# Reading a charged helix: edits to a minibinder against OR486

How does a small protein hold on to a surface that is mostly charge? The site on OR486, a synthetic construct, is built around a helix that carries lysines, arginines and glutamates close together, with a glutamine among them and only a little greasy surface. A binder must pair each charge with its opposite, satisfy the polar groups, and use the few greasy spots well. The binder here is a 67-residue minibinder.

Every structure and every binding outcome below is computed; none has been measured.

Target, OR486: MPSEEEEKRRAKQVAKEKILEQNPSSKVQVRRVQKQGNTIRVELEITENGKKTNITVEVEKQGNTFTVKRITETVGSLEHHHHHH

Binder, starting design: MLRYRVVSSRREKKGIRYEIELITDGDRNDYLLSPDGRLYNAYNDSYEPVQYPKVIAAVKAAIAAAN

Computed backbone of the complex, before any changes:
Amino acid sequence: MPSEEEEKRRAKQVAKEKILEQNPSSKVQVRRVQKQGNTIRVELEITENGKKTNITVEVEKQGNTFTVKRITETVGSLEHHHHHH
Amino acid sequence: MLRYRVVSSRREKKGIRYEIELITDGDRNDYLLSPDGRLYNAYNDSYEPVQYPKVIAAVKAAIAAAN
Repeated sequence: MPSEEEEKRRAKQVAKEKILEQNPSSKVQVRRVQKQGNTIRVELEITENGKKTNITVEVEKQGNTFTVKRITETVGSLEHHHHHH
Repeated sequence: MLRYRVVSSRREKKGIRYEIELITDGDRNDYLLSPDGRLYNAYNDSYEPVQYPKVIAAVKAAIAAAN
């Protein structure tokens, strides 16, 4: 039975491989791994041509299998209008 | 230029186990290459197939360069 640390290690590997498959020329750096039930959130920083992008990969544990379920990219700054009143 | 580097290898019953470094961040992972050419992530005594073709090709290129 994998420990929480082993689960995080497996999820990290699966997430890195998925991102490298999609972005084979990028530098990928894992910033944080956080377990929430059967979901493991892997927060990555991708560097490509000097541009850094933050990505969260949600990996779901299904028995002994770790599957990427969602990839969320941080969109550049989107300014929301704030009321000054 | 290779994305991966073989750090070490050892023969096992199911194939050759490679300790492989991702060059850009220095992170290391064990892979098993079976005699039939399939590549697995090696987690202690558990093996999970690598399912990403570009990753498979890149790791195999590093293995070929080391041999």

The target's helix runs through R10, Q13, K16, E17, L20 and E21, and the loop after it holds P24 and S25. The strand residues K27, V28, T65 and F66 lie nearby, as does N64 in a loop. Each trial edits the incumbent, the best design so far.

## K54M + V55E

Both residues sit in the binder's helix 1. K54 packs on the target's E21 and bonds to it through its own backbone. V55 does the same, and also packs on the target's E17. If you have time, could you check for me whether K54M + V55E is predicted to give the target a stronger partner than the incumbent?

No, a far weaker one is predicted, and the incumbent stays. The model finds no dependable placement for either new residue, so there are no new contacts to read. E55 would bring negative charge towards two glutamates, a likely source of repulsion, but the pair doesn't show which edit does the harm.

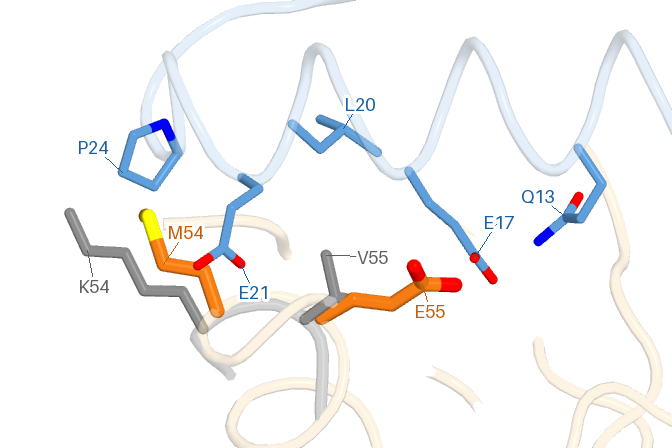
Close-up of K54M + V55E laid onto the earlier design's pose, with the old side chains gray, the new ones orange and the target's Q13, E17, L20, E21 and P24 blue. These views use one predicted model apiece and draw its polar contacts as dashes; some don't hold up in repeat predictions, and the text doesn't count them.

## P53E + V55T

P53, also in helix 1, only grazes the target's E21. V55 packs on E17 and E21 and makes its backbone hydrogen bond to E21. Does the P53E + V55T variant outperform the incumbent in predicted binding?

No, it is predicted to underperform, and the incumbent stays. E53 still only grazes E21. T55 keeps E17 but loses both contacts with E21. Elsewhere, the binder's N41 and Y43 let go of the target's Q13, while R3 gains packing on L20 and the K54 side chain bonds to the backbone of E21. Threonine's more polar side chain may pack less well than valine's, though P53E could share the blame.

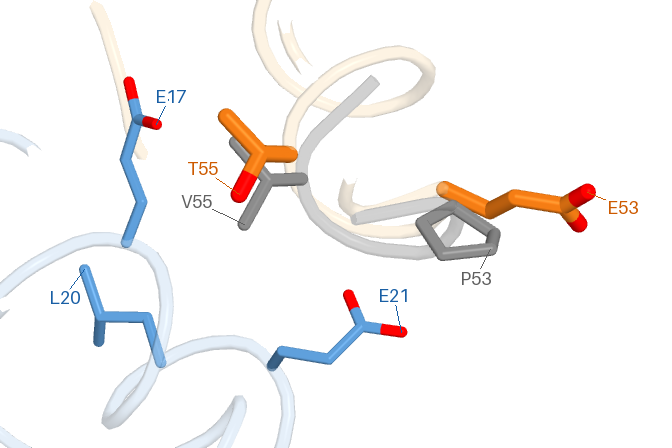
Close-up of P53E + V55T with the target's E17, L20 and E21.

## T24S

T24 lies in a binder loop and packs on the target's K27. Is the T24S variant worth pursuing for binding, as predicted?

Yes, it is predicted to bind better, and S24 is carried forward. S24 itself hardly meets K27. The gains are at the binder's L2, which now packs on the target's L20 and P24 and forms a backbone-to-backbone hydrogen bond with P24. R3 loses its side-chain bond to the P24 backbone. The likely benefit is the greasy contact L2 makes, which would suit this mostly polar site.

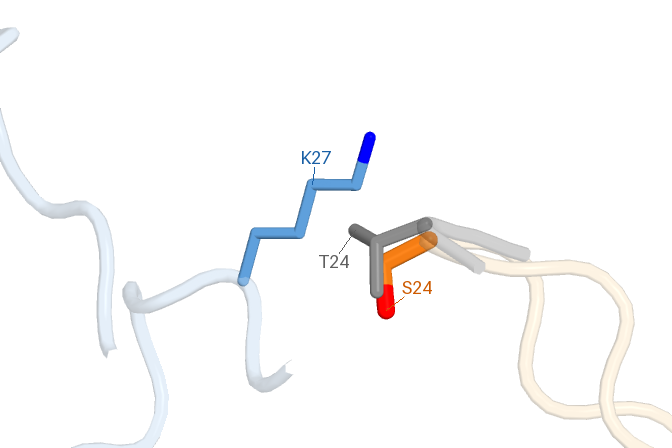
Close-up of T24S with the target's K27.

## N41F + E48K

N41, on strand 4, hydrogen-bonds to the target's Q13 and E17. E48, on strand 5, lies close to N64, T65 and F66 but makes little of them. If you have time, could you check for me whether N41F + E48K is predicted to give a stronger partner than the incumbent?

No, a far weaker one is predicted, and the incumbent stays. F41 packs on Q13 but has lost the bonds to Q13 and E17. K48 now packs on the target's R10, which puts like charges together. A phenylalanine side chain cannot replace asparagine's hydrogen bonds, which probably matters here, but the two edits are not separated.

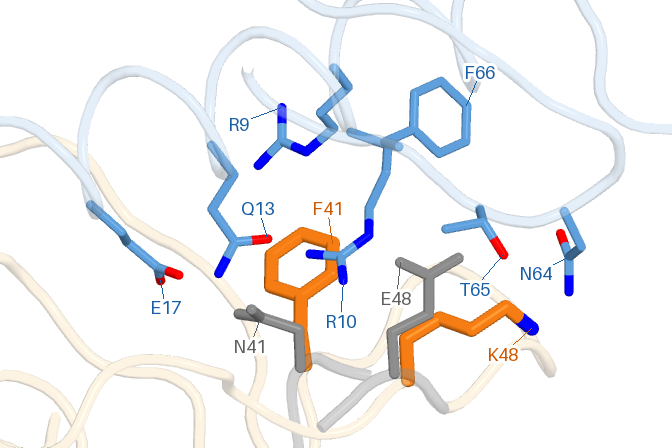
Close-up of N41F + E48K with the target's R9, R10, Q13, E17, N64, T65 and F66.

## N44P + S46T

N44, in a loop, comes near the target's E6, and S46, on strand 5, comes near R10. Neither makes much contact. Does the N44P + S46T variant outperform the incumbent in predicted binding?

Yes, it is predicted to outperform, and P44 and T46 join S24 in the incumbent. P44 still only skims E6, while T46 hydrogen-bonds to the target's N64. That new bond is a plausible source of the gain, but with the edits made together, P44 may contribute too.

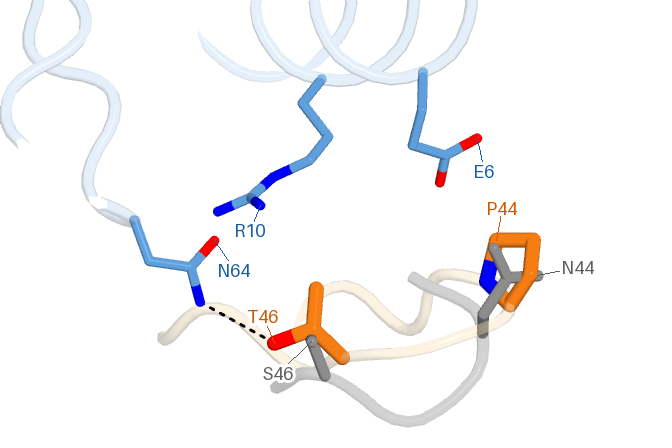
Close-up of N44P + S46T with the target's E6, R10 and N64.

## Y52L

Y52 sits in a binder loop and packs on the target's E17, K18 and E21. Is the Y52L variant worth pursuing for binding, as predicted?

No, it is predicted to bind far worse, and the incumbent stays. L52 packs on the same three residues, so its own contacts don't explain the drop. Around it, the binder's V55 loses its packing on E21, and Y43 moves from R10 to E6. D27 adds a salt bridge with K12, and the backbone of R28 bonds to R9. Leucine lacks tyrosine's aromatic ring and hydroxyl, and this spot may need one or both.

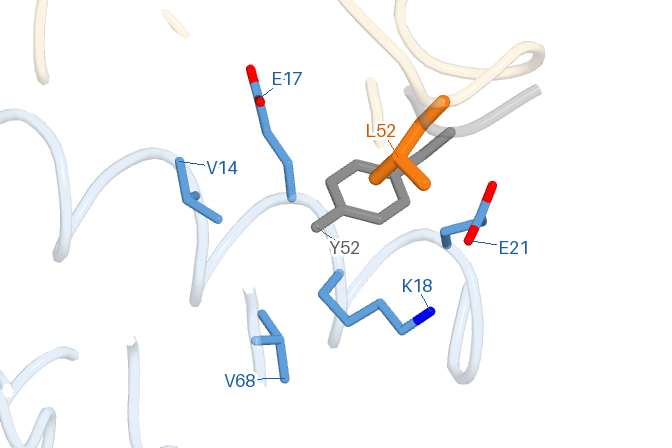
Close-up of Y52L with the target's V14, E17, K18, E21 and V68.

## S24W + T46W

S24 only skims the target's K27, and T46 hydrogen-bonds to N64. If you have time, could you check for me whether S24W + T46W is predicted to give a stronger partner than the incumbent?

No, a far weaker one is predicted, and the incumbent stays. W24 packs on K27, and W46 packs on R10 and N64 without the hydrogen bond. Contact has grown while predicted binding has dropped, so the contacts alone don't account for the result. Two large side chains may simply crowd positions held by small ones; which does more harm is unknown.

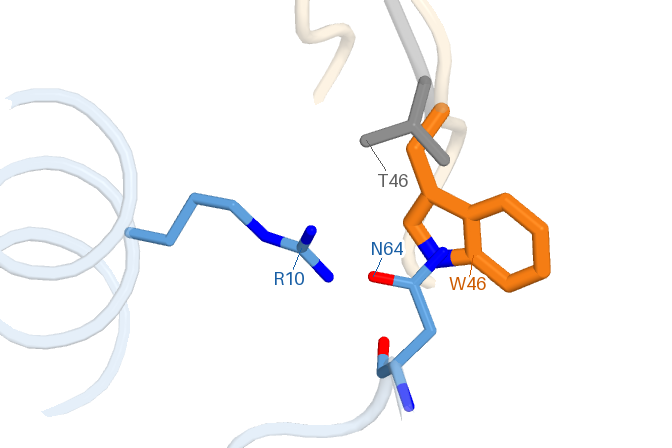
Close-up of the T46W edit from S24W + T46W, with the target's R10 and N64.

## N29L

N29, on strand 3, packs on the target's Q13 and hydrogen-bonds to it. Does the N29L variant outperform the incumbent in predicted binding?

No, it is predicted to underperform by a wide margin, and the incumbent stays. L29 still packs on Q13, but its hydrogen bond is gone, and so is the one from the binder's Y31 to Q13. Leucine's side chain cannot hydrogen-bond, so it probably leaves the glutamine poorly satisfied.

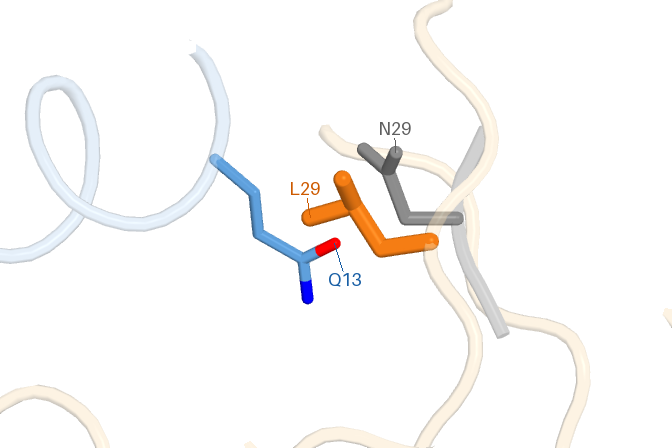
Close-up of N29L with the target's Q13.

## Y52I

Y52 still packs on the target's E17, K18 and E21. Is the Y52I variant worth pursuing for binding, as predicted?

No, it is predicted to bind far worse, and the incumbent stays. I52 touches the same three residues, but nearby the binder's K54 loses its packing on E21, and both K54 and V55 lose their backbone bonds to it. New contacts appear elsewhere: S24 with the S26 backbone, D25 with K27, and Y43 with R9. Like leucine, isoleucine is greasy but has no ring or hydroxyl, and it seems a poor stand-in.

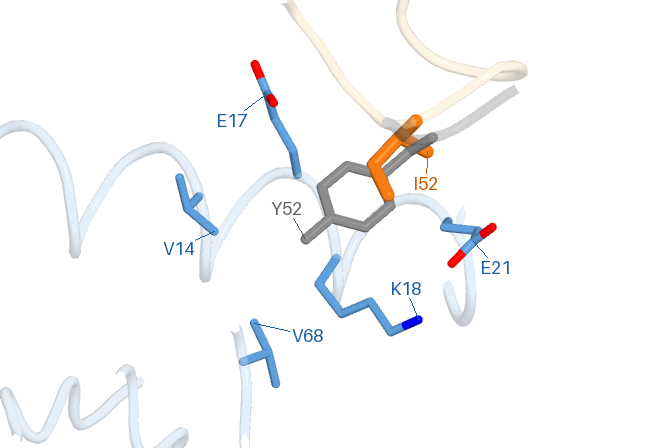
Close-up of Y52I with the target's V14, E17, K18, E21 and V68.

## L2W

L2 packs on the target's L20 and P24 and shares a backbone-to-backbone hydrogen bond with P24. If you have time, could you check for me whether L2W is predicted to give a stronger partner than the incumbent?

No, a far weaker one is predicted, and the incumbent stays. W2 holds no lasting contact with the target. The binder's S24 now packs on K27, and D27 adds a salt bridge with K12, but neither makes up the loss. Tryptophan is probably too bulky for the place leucine fills.

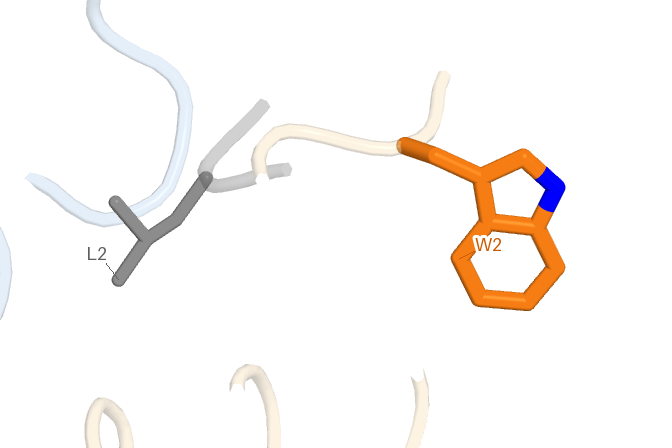
Close-up of L2W with the old binder laid onto the new pose; no target residue is close enough to be drawn.

## Y4K + E48Y

Y4, on strand 1, lies near the target's L20 with little contact. E48 now forms a salt bridge with R10, and its side chain bonds to the backbone of F66. Does the Y4K + E48Y variant outperform the incumbent in predicted binding?

No, it is predicted to underperform by a wide margin, and the incumbent stays. The model gives no trustworthy placement for the new residues, so their contacts can't be described. Tyrosine has no negative charge to offer R10, a likely part of the problem, but Y4K may be as much to blame.

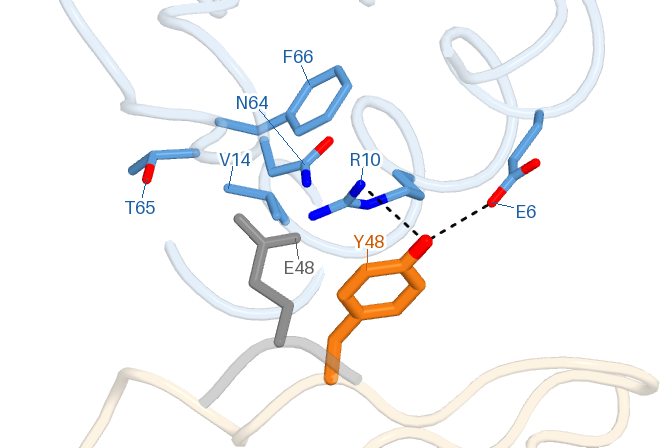
Close-up of the E48Y edit from Y4K + E48Y, with the target's E6, R10, V14, N64, T65 and F66.

## M1V

M1, at the start of the binder, touches the target's P24 and S25 only lightly. Is the M1V variant worth pursuing for binding, as predicted?

Not for binding; the prediction is about unchanged, and the incumbent stays. V1 touches P24 and S25 just as lightly, and the binder's Y43 gains packing on R9. A side chain with so little contact probably has little to lose.

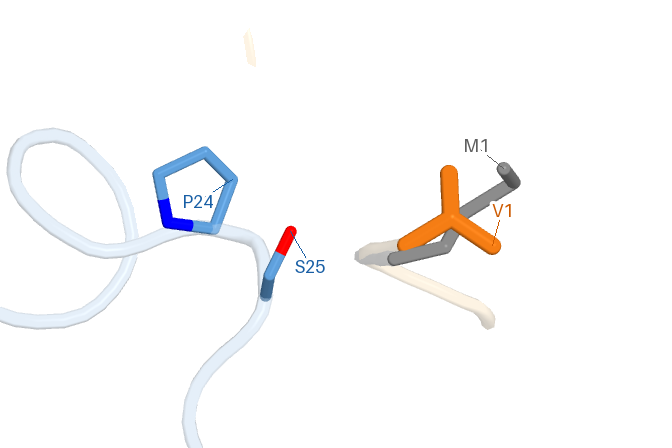
Close-up of M1V with the target's P24 and S25.

## K54L

K54 packs on the target's E21 and bonds to it through its backbone. If you have time, could you check for me whether K54L is predicted to give a stronger partner than the incumbent?

No, a roughly equivalent one is predicted, and the incumbent stays. L54 keeps both the packing and the backbone bond. Lysine's charge seems to add little here, even with a glutamate beside it.

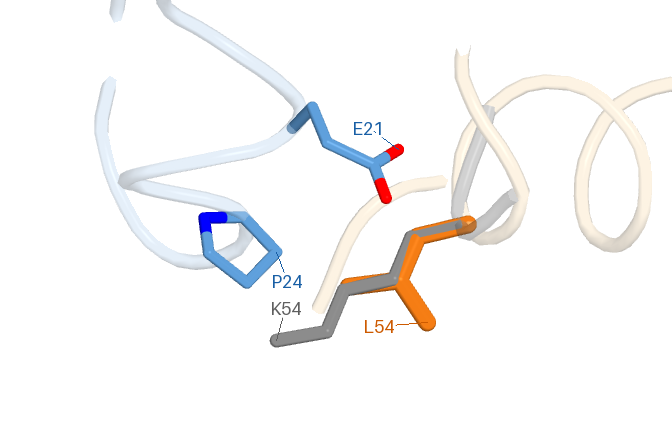
Close-up of K54L with the target's E21 and P24.

## P53N

P53 still only grazes the target's E21. Does the P53N variant outperform the incumbent in predicted binding?

No, the two are predicted to perform about alike, and the incumbent stays. The backbone of N53 gains a hydrogen bond to E21, while the neighboring V55 loses its packing there. The gain and the loss may roughly cancel.

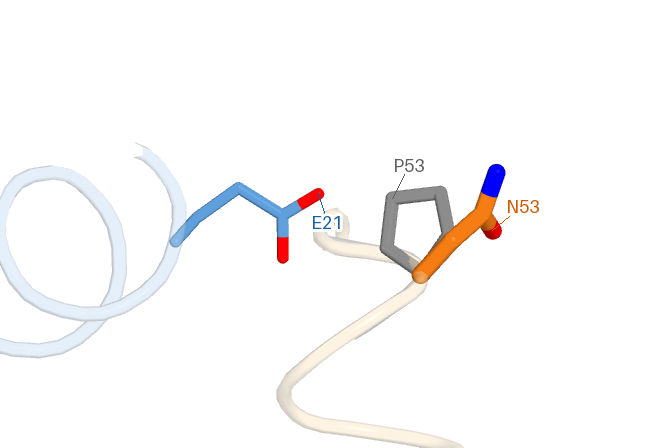
Close-up of P53N with the target's E21.

## V55Y

V55 packs on the target's E17 and E21 and bonds to E21 through its backbone. Is the V55Y variant worth pursuing for binding, as predicted?

No, it is predicted to bind far worse, and the incumbent stays. Y55 packs on E17 and L20 but loses both contacts with E21. The binder's L2 loses all its contacts with L20 and P24, while the Q51 side chain gains a bond to the F66 backbone. Tyrosine's size probably disturbs the fit around it.

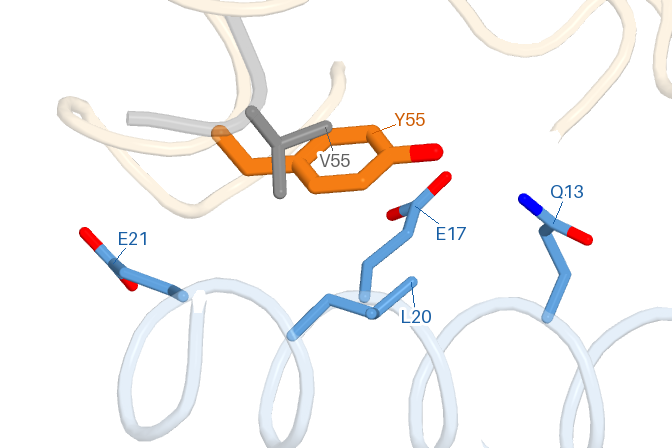
Close-up of V55Y with the target's Q13, E17, L20 and E21.

## M1A

M1 has only its light touch on the target's P24 and S25. If you have time, could you check for me whether M1A is predicted to give a stronger partner than the incumbent?

No, a roughly equivalent one is predicted, and the incumbent stays. A1 keeps the same faint contact, which suggests that side-chain size matters little here.

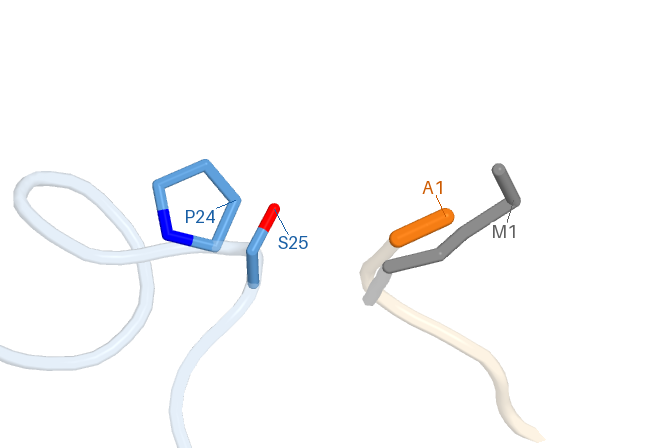
Close-up of M1A with the target's P24 and S25.

## V55L

V55 has the same contacts with the target's E17 and E21 as before. Does the V55L variant outperform the incumbent in predicted binding?

No, it is predicted to underperform by a wide margin, and the incumbent stays. L55 packs on E17 and keeps its backbone bond to E21, but no longer packs on E21. L2 again loses L20 and P24, and the binder's R3 takes up contact with P24 instead. Even leucine's modest extra size may be too much.

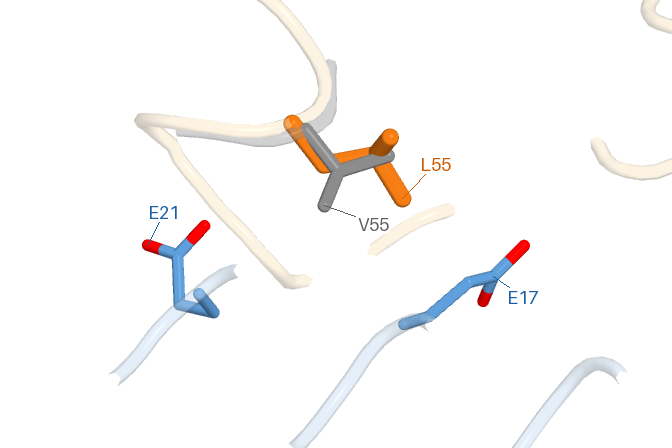
Close-up of V55L with the target's E17 and E21.

## L22M

L22, on strand 2, packs on the target's L20. Is the L22M variant worth pursuing for binding, as predicted?

No, it is predicted to bind far worse, and the incumbent stays. M22 packs on K16, L20 and V28, a wider reach than before. The binder's S24 packs on K27, and R3 bonds to the backbones of P24 and S26, but L2 loses its contacts with L20 and P24. That loss may outweigh the gains.

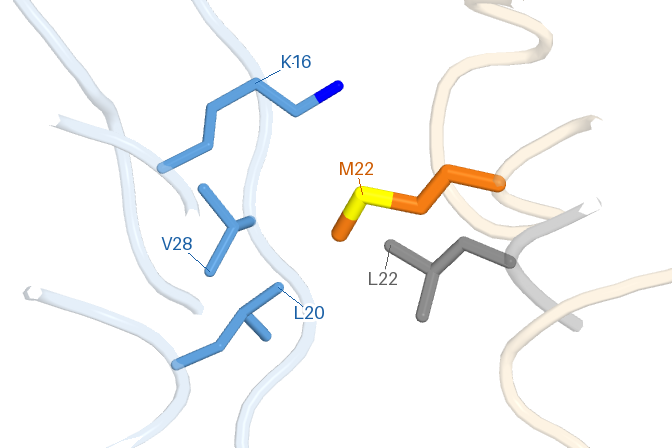
Close-up of L22M with the target's K16, L20 and V28.

## M1S + D27Y

M1 lightly touches the target's P24 and S25, and D27, on strand 3, forms a salt bridge with K16. If you have time, could you check for me whether M1S + D27Y is predicted to give a stronger partner than the incumbent?

No, a roughly equivalent one is predicted, and the incumbent stays. S1 touches as lightly as M1 did. Y27 packs on K12 and K16, and the binder's D25 packs on K27. Packing of the tyrosine ring against the lysines may make up for the lost salt bridge.

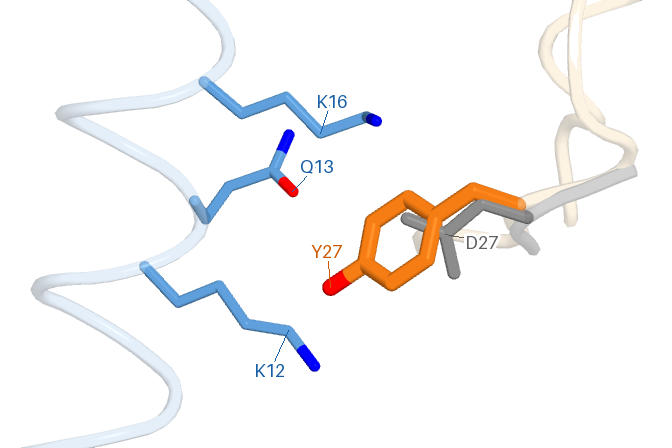
Close-up of the D27Y edit from M1S + D27Y, with the target's K12, Q13 and K16.

## The design that remains

The overall best is the starting design with T24S, N44P and S46T, and it is predicted to bind far better than the start.

Final design: MLRYRVVSSRREKKGIRYEIELISDGDRNDYLLSPDGRLYNAYPDTYEPVQYPKVIAAVKAAIAAAN

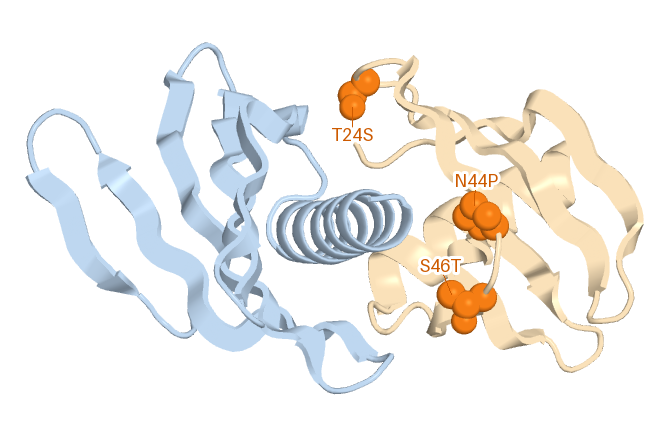
The whole final complex, with the target pale blue, the binder pale orange and the side chains that differ from the start shown as orange spheres.

## What this target wants from a binder

The predictions favor compact greasy side chains around the target's L20 and P24. Leucine serves at binder positions 2 and 22, where tryptophan and methionine respectively fare far worse. Position 55 favors valine: leucine and tyrosine both cost a great deal, and threonine and glutamate lose too, though only in paired edits.

Position 52 favors tyrosine, since neither leucine nor isoleucine replaces it. Facing Q13, position 29 favors asparagine over leucine. Asparagine at 41 and glutamate at 48 look valuable for their bonds and charge, but they were only changed in pairs.

Small side chains suit the edges. Serine beats threonine at 24, and threonine at 46 arrives with a gain it may share with P44. Tryptophan at both 24 and 46 is best avoided.

Positions 1, 53 and 54 look tolerant of the single edits tried, and 27 may accept tyrosine as well as aspartate. D25, Y31 and Y43 also touch the target, but they were never edited, so their importance remains open.

Above all, the predictions warn against judging an edit by its new contacts alone: several variants gain packing and still fall far behind.